# Mutating a minibinder against a bacterial DUF2239 protein

The starting design is an 87-residue minibinder that rests its strands against a helical face of a bacterial DUF2239 domain-containing protein, while its first helix reaches a second patch.

Target sequence: METASTYTAFEGNRLLLRGPLSEVVMQIKKRLGKAENSTILIFSDATGKTIDFNFRGNERDVLKRLETYVSDEAPKVSYGPGRPKLGVVSREVSLLPRHWEWLAAQSGGASATLRTLVEDARKKSSNTGHVKQAQERTYKFMSAMAGDLEGYEEALRALYKREKKTFLAHIRNWPSDVKDHSMELSEPAFDNDRS

Starting binder: MRELTFEQIKELFEILKELGITPDMVFVFKKNGKRYLRVIVNGNEFIVDITPLSKEEKEELFEIAEKNFPKFGERNKKMLFKDEEEQ

In silico complex, binder last:
Amino acid sequence: METASTYTAFEGNRLLLRGPLSEVVMQIKKRLGKAENSTILIFSDATGKTIDFNFRGNERDVLKRLETYVSDEAPKVSYGPGRPKLGVVSREVSLLPRHWEWLAAQSGGASATLRTLVEDARKKSSNTGHVKQAQERTYKFMSAMAGDLEGYEEALRALYKREKKTFLAHIRNWPSDVKDHSMELSEPAFDNDRS
Amino acid sequence: MRELTFEQIKELFEILKELGITPDMVFVFKKNGKRYLRVIVNGNEFIVDITPLSKEEKEELFEIAEKNFPKFGERNKKMLFKDEEEQ
């Protein structure tokens, strides 16, 4: 699927339209006429973020603003520098003394879980870019449109655990357009994993 | 899922920071009349019961969560301190 930026406009829980930014903005301007926009949210489908577009003036004014609009569509994925080298510990792992004491004192629960977490992190840097992008765009959209809906926290948990059936079960009764858009944005997060 | 104490969740955040690992998601949720902070990282999840925490402990937890997960946000802040609304 191509990455061309599309935008989706909502009024309340109803999807008004979807398409390229210019088409969405101009159709909203026609709908508003001289009125100020106080109810319509425009989401970037790529990032899930709302955009704040200035509809003041007439249609020509809006067209002119579109020609100079700076899109926030392209998040720069930067790899932080940042693994410190820990070459001084004879066991190949260098933790602070308090971390060693904490791990040594744990016989099962949190320590075993933390060890598994550390080993998973060492073995894989593995959140693929498209999964993370899908999780983040879906989260941004859901937090704006579904944060007060029943099941929101469990849907968010399922999204980040990549549990598709659980996610769908918790959003099932959401307003149709909100549910459907959440499903669409989230789909790459549930693709078969290359573990 | 693992339930941690307040001290253990603080240690978790410190260990993650030392290892350069950022949580995938951190949020507050409600279950059976209690409120919890949930941390998800690399498919593992940890929770802490925040219901019995003092105001000072909640403030400390908020600072740690926001520092380690900047997307924590206003909704989670409100739910973390919601005990103040039962007056």

Binder Met25, Phe27 and Ile40 cover the surface around target Arg157 and Tyr160, and binder Glu45 pairs with target Arg157 and Lys161. The first helix lies near target Trp102. All structures and outcomes here are computed predictions, not laboratory measurements. Each candidate is compared with the parent sequence, meaning the best design so far.

## R2S/R38K/N42M

What happens when two arginines and a loop asparagine change?

Result: The candidate underperforms in silico. In the parent, binder Arg2 hydrogen-bonds to target Thr113 and binder Arg38 pairs with target Glu154. The mutant cannot be placed reliably, so contacts do not explain the loss.

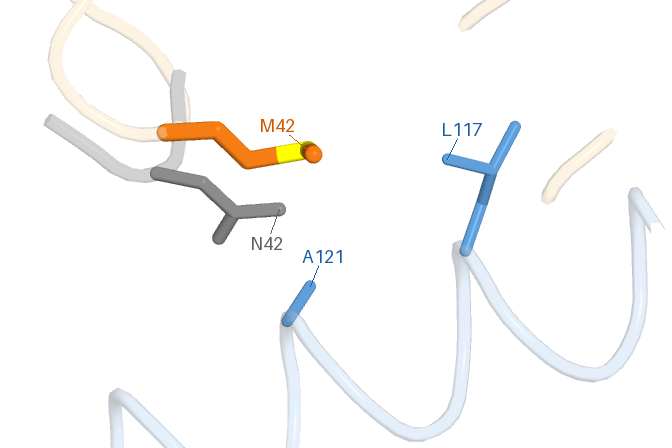
N42M is shown near target Leu117 and Ala121, with the old side chain gray, the new one orange and target residues blue. These views use one predicted model apiece and draw its polar contacts as dashes; the text goes by what most predictions agree on, which may be fewer bonds.

## R2K/R38S/K71P

How does replacing three basic residues play out?

Result: The mutations are predicted to be harmless, and the parent sequence stays. Binder Lys2 only grazes the target, while Ser38 and Pro71 give up salt bridges to target Glu154 and Glu136. Those pairings appear dispensable.

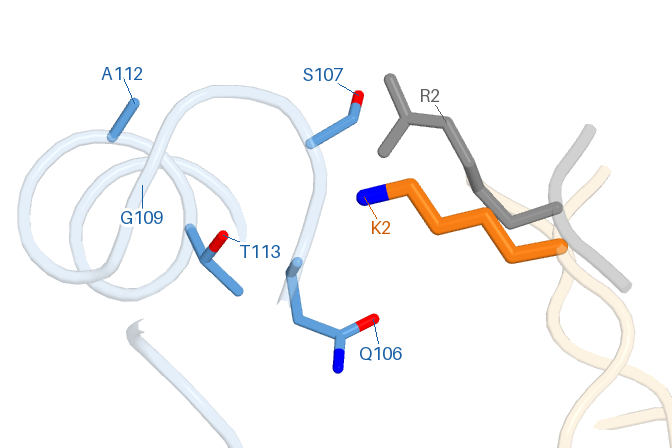
R2K appears with target Gln106, Ser107 and Thr113.

## I21R/F46Y/R75K

What follows from adding a charge and a hydroxyl while exchanging arginine for lysine?

Result: This set comes out behind in the prediction, with no dependable placement. In the parent, binder Ile21 touches target Ala121 and binder Arg75 engages target Gly147, Tyr152 and Glu153. No single mutation can be blamed.

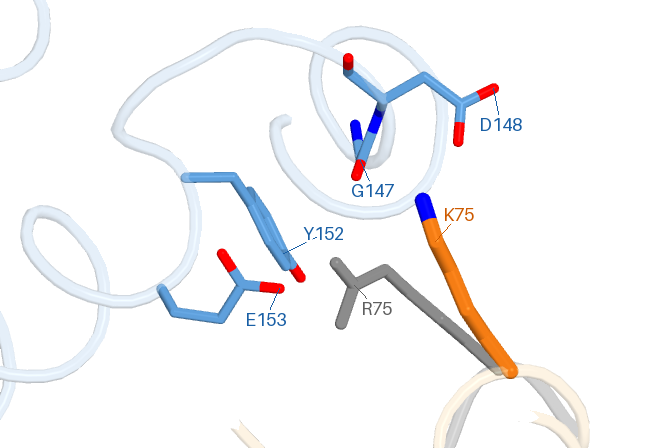
R75K, laid onto the parent's pose, is shown with target Gly147, Asp148, Tyr152 and Glu153.

## R2E/N44L

How does a charge reversal fare alongside a new leucine?

Result: The pair outperforms in silico and becomes the parent sequence. Binder Glu2 hydrogen-bonds to target Ser107. Where binder Asn44 hardly reached the target, Leu44 rests on target Thr116 and Leu117, and binder Leu19 and Ile21 gain contacts nearby. Better nonpolar coverage is a plausible cause, though neither mutation is isolated.

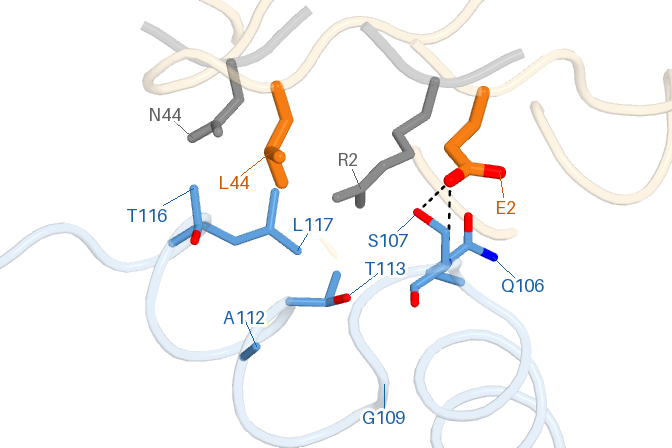
R2E and N44L are drawn with target Ser107, Thr113, Thr116 and Leu117.

## E2D/E45D/R75K

Do three charge-preserving swaps matter?

Result: They bring a large predicted loss, and no reliable pose emerges. Aspartate is shorter than glutamate, which might strain the links from binder position 2 to target Ser107 and from binder position 45 to target Arg157.

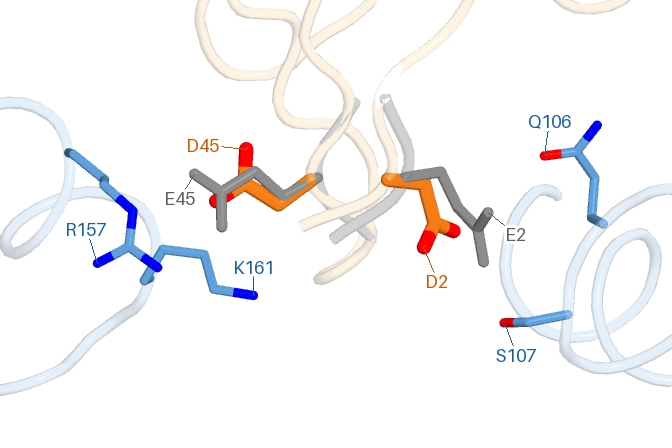
E2D and E45D, overlaid on the parent's pose, appear with target Gln106, Ser107, Arg157 and Lys161.

## E2Y/I21V/K71D

What comes of a new ring, a smaller loop residue and a reversed charge?

Result: The candidate comes out far ahead in the prediction and is carried forward. Binder Tyr2 lies against target Trp102, Leu103 and Leu117, and binder Val21 meets target Arg122. Binder Asp71 pairs with target Lys140, replacing the lysine's bridge to target Glu136. The pose shifts, moving the first helix from target Trp102 toward Ser111 and Leu114. Credit belongs to the set.

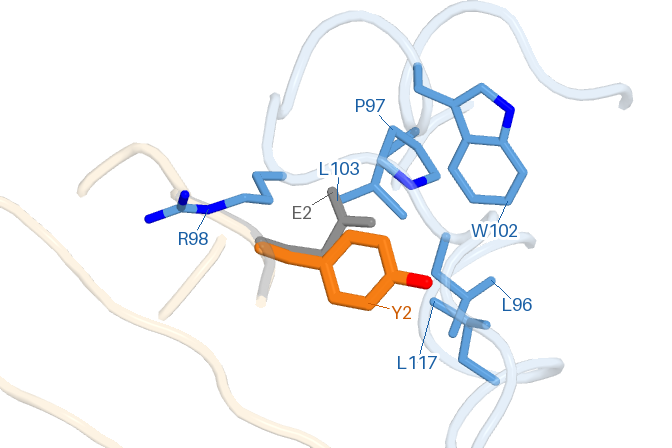
E2Y is shown near target Trp102, Leu103 and Leu117, with the old binder laid onto the new pose.

## Y2E/F27L/R38S

Where does replacing two aromatics and an arginine lead?

Result: It yields a predicted gain and a new parent sequence. Binder Leu27 keeps the phenylalanine's contacts with target Glu153, Leu156 and Arg157, while binder Glu2 loses the tyrosine's packing. Binder Ser38 removes a positive charge beside target Arg157, possibly easing repulsion, although an earlier set containing R38S was neutral. The pose also shifts, letting binder Asn42 hydrogen-bond to target Lys132.

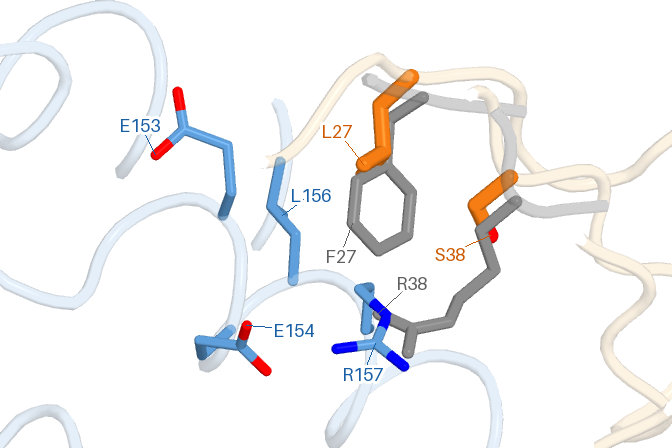
F27L and R38S appear with target Glu153, Glu154, Leu156 and Arg157.

## E2I/D71K/E84D

What if three acidic positions change?

Result: The prediction is essentially level, so the parent stays. Binder Ile2 reaches target Trp100, binder Lys71 trades target Lys140 for Glu136, and binder position 84 remains off the interface. With both charges on offer, the target seems to accommodate either sign at binder position 71.

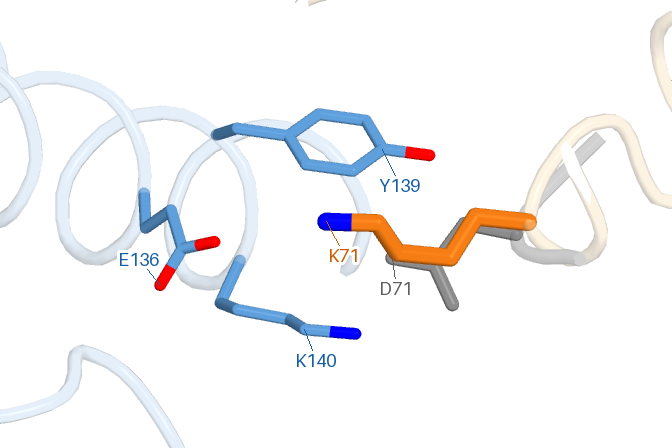
D71K is drawn with target Glu136, Tyr139 and Lys140.

## I40E/E45Q/F46E

How does redistributing charge across the strands turn out?

Result: The candidate falls far behind in the prediction and has no trustworthy pose. In the parent, binder Ile40 covers target Arg157, Tyr160 and Lys161, and binder Phe46 covers target Leu114 and Leu117. Glutamate probably suits neither packing role, and neutral Gln45 cannot keep the binder's salt bridges.

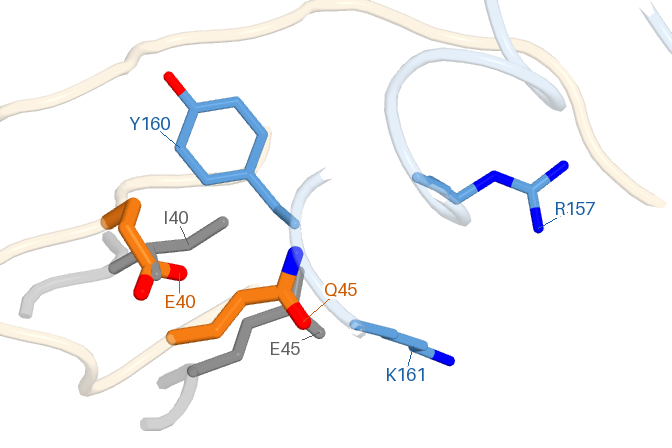
I40E and E45Q are shown beside target Arg157, Tyr160 and Lys161.

## E11A/L19K

What do two mutations in the first helix do?

Result: They are predicted to be harmless but are not kept. Binder Ala11 loses a hydrogen bond to target Ser111 and touches target Leu103. Binder Lys19 only brushes target Val118, where leucine sat snugly. Both positions appear tolerant.

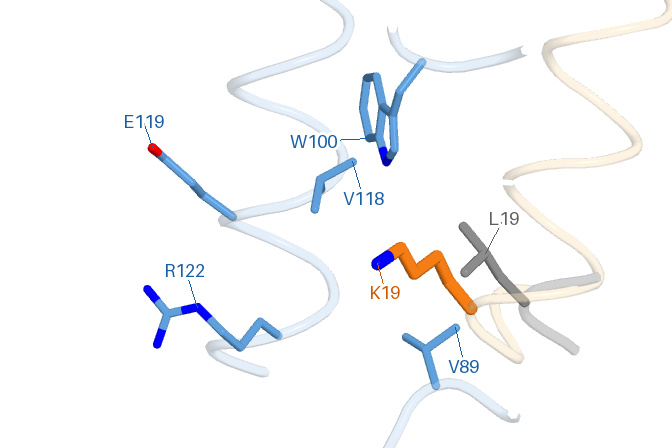
L19K appears with target Val118, Glu119 and Arg122.

## M1E/E45H

What is the effect of adding one glutamate and removing another?

Result: The pair is predicted to be very harmful. In a shifted pose, binder Glu1 takes over the salt bridges to target Arg157 and Lys161, while binder His45 leans on target Tyr160 and Lys161. An acid at the chain's end may be a poor substitute for one held on a strand.

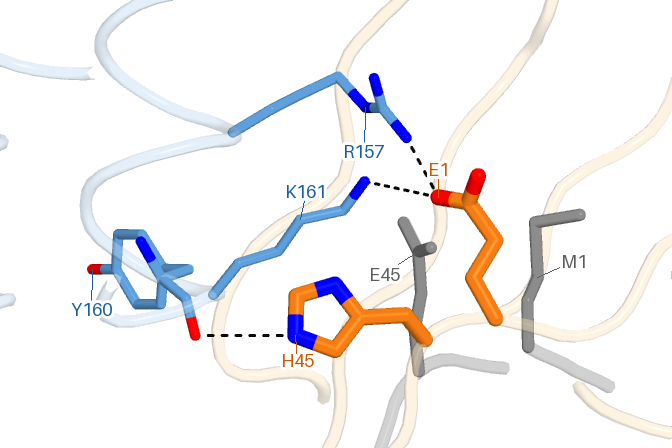
E45H and M1E are drawn with target Arg157, Tyr160 and Lys161.

## L16I/D24Q/F46Y

How do three modest changes in shape and polarity add up?

Result: They underperform heavily in silico. The pose moves, binder Ile16 leaves target Val118, and binder Gln24 lacks the salt bridge to target Lys132. Binder Tyr46 loses target Leu114 and Leu117, perhaps because its hydroxyl is costly to bury against leucines.

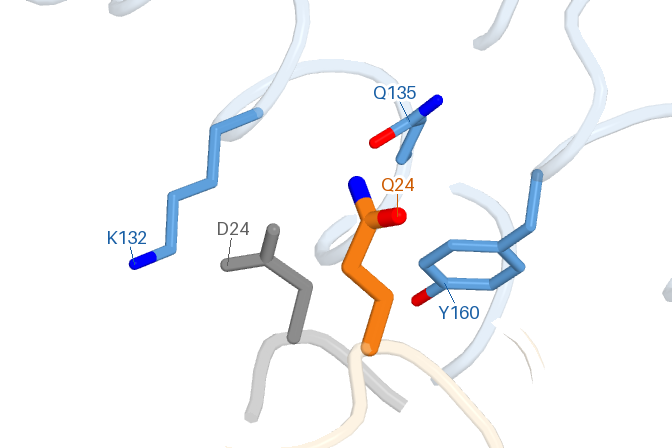
D24Q is shown with target Lys132, Gln135 and Tyr160.

## L16I/L19A/D24G

What happens when L16I accompanies two truncations?

Result: There is little predicted change, and the parent stands. Binder Ile16 keeps target Val118 this time, while binder Ala19 and Gly24 surrender most of their contacts. Since L16I and the loss of Asp24 are tolerated here, F46Y becomes the likelier cause of the previous drop.

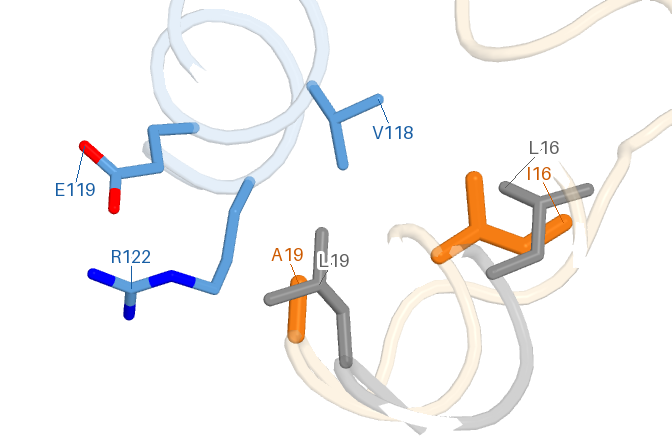
L19A and L16I appear with target Val118, Glu119 and Arg122.

## L4P/Q8N/E45D

How does a strand proline fare with two shortened side chains?

Result: The outcome is a predicted loss. As the pose shifts, binder Pro4 leaves target Leu114 for Pro97 and Trp100, and binder Asn8 also meets that tryptophan. Binder Asp45 bridges to target Arg157 but no longer to Lys161. Shorter reach may contribute, as may proline's poor fit in strands.

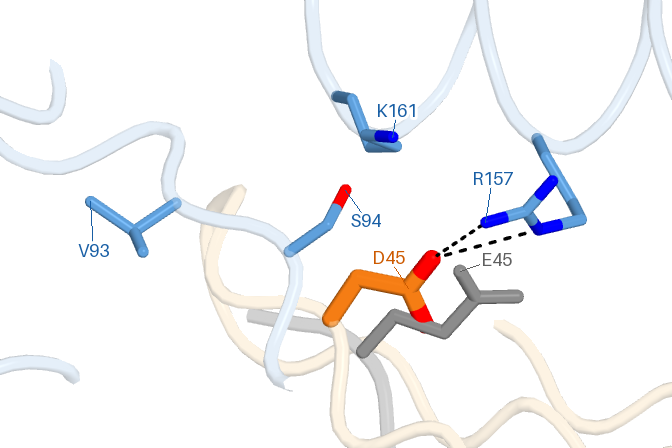
E45D is drawn with target Val93, Ser94, Arg157 and Lys161.

## M1Y/E45Q/M79K

What follows when two methionines change and an acid becomes an amide?

Result: The candidate lands far behind in the prediction. The pose shifts, and binder Tyr1 finds no steady partner. Binder Gln45 hydrogen-bonds to target Arg157 but forms no salt bridges. A new bridge from binder Lys79 to target Glu153 apparently cannot compensate.

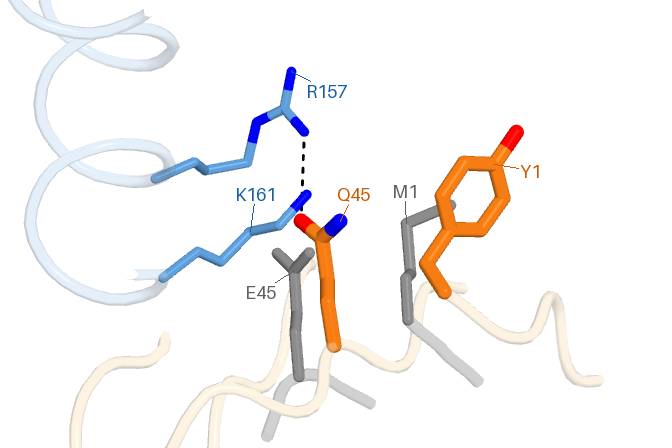
E45Q and M1Y are shown with target Arg157 and Lys161.

## E2G/L19K/D71Q

How does a more positive binder compare?

Result: It roughly ties in silico, leaving the parent in place. Binder Gly2 makes little contact, binder Lys19 pairs with target Glu119, and binder Gln71 hydrogen-bonds to target Lys140. These polar contacts may offset the lost leucine packing and aspartate bridge.

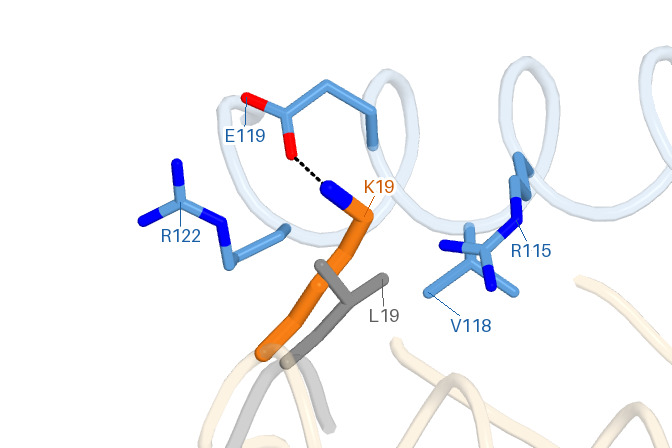
L19K appears with target Arg115, Val118, Glu119 and Arg122.

## V28N/N42F/R75G

What do a strand asparagine, a loop phenylalanine and a helix glycine do together?

Result: The set is predicted to be neutral and is not adopted. In a shifted pose, binder Phe42 spreads over target Val118, Ala121, Arg122 and Ser125, while binder Asn28 stays peripheral. Binder Gly75 loses the arginine's whole network, including bridges to target Asp148 and Glu153. Either the effects cancel or that network matters less than it appears to.

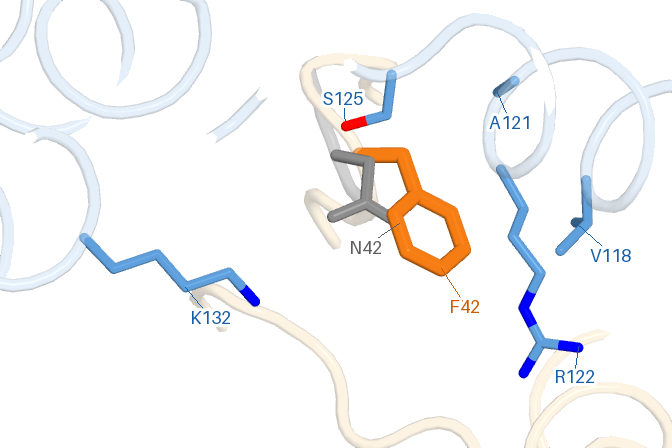
N42F is drawn with target Val118, Ala121, Arg122, Ser125 and Lys132.

## The best design: R2E/I21V/F27L/R38S/N44L/K71D

The parent sequence established by Y2E/F27L/R38S is the overall best. It comes out far ahead of the start in the prediction, with a confidently modelled interface.

Final binder: MEELTFEQIKELFEILKELGVTPDMVLVFKKNGKRYLSVIVNGLEFIVDITPLSKEEKEELFEIAEKNFPDFGERNKKMLFKDEEEQ

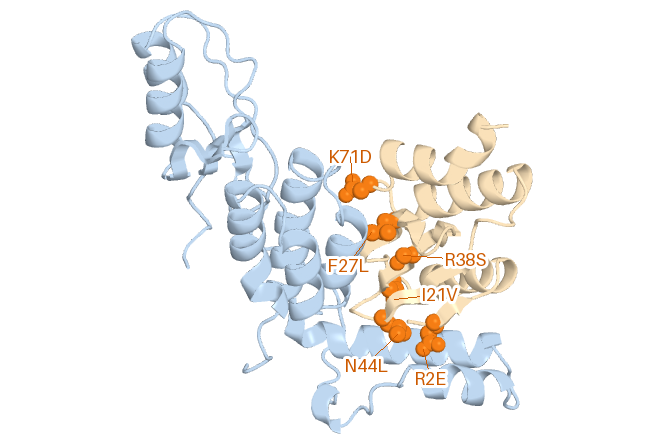
The final complex shows the target in pale blue and the binder in pale orange, with side chains that differ from the start as orange spheres.

## What this target wants from a binder

The predictions favor glutamate at binder position 45, where it reaches target Arg157 and Lys161. Every candidate with aspartate, glutamine or histidine there falls behind, although each also carries other mutations.

They also favor nonpolar cover on two helical surfaces. Binder Leu4, Ile15, Leu16, Leu44 and Phe46 cover target Leu114, Leu117 and Val118. Binder Met25, Leu27, Phe29 and Ile40 cover target Tyr139 and the stretch from Glu153 to Lys161. Sets that put tyrosine or glutamate at binder position 46, or glutamate at 40, underperform, so those substitutions are best avoided.

At the edges, the best design places a small neutral Ser38 near target Arg157 and an acidic Asp71 beside target Lys140. Binder positions 2, 11, 19, 24, 71 and 75 each accept very different side chains in at least one combination. The predictions therefore favor varying these positions while preserving the binder's Glu45 and the nonpolar strand residues around it.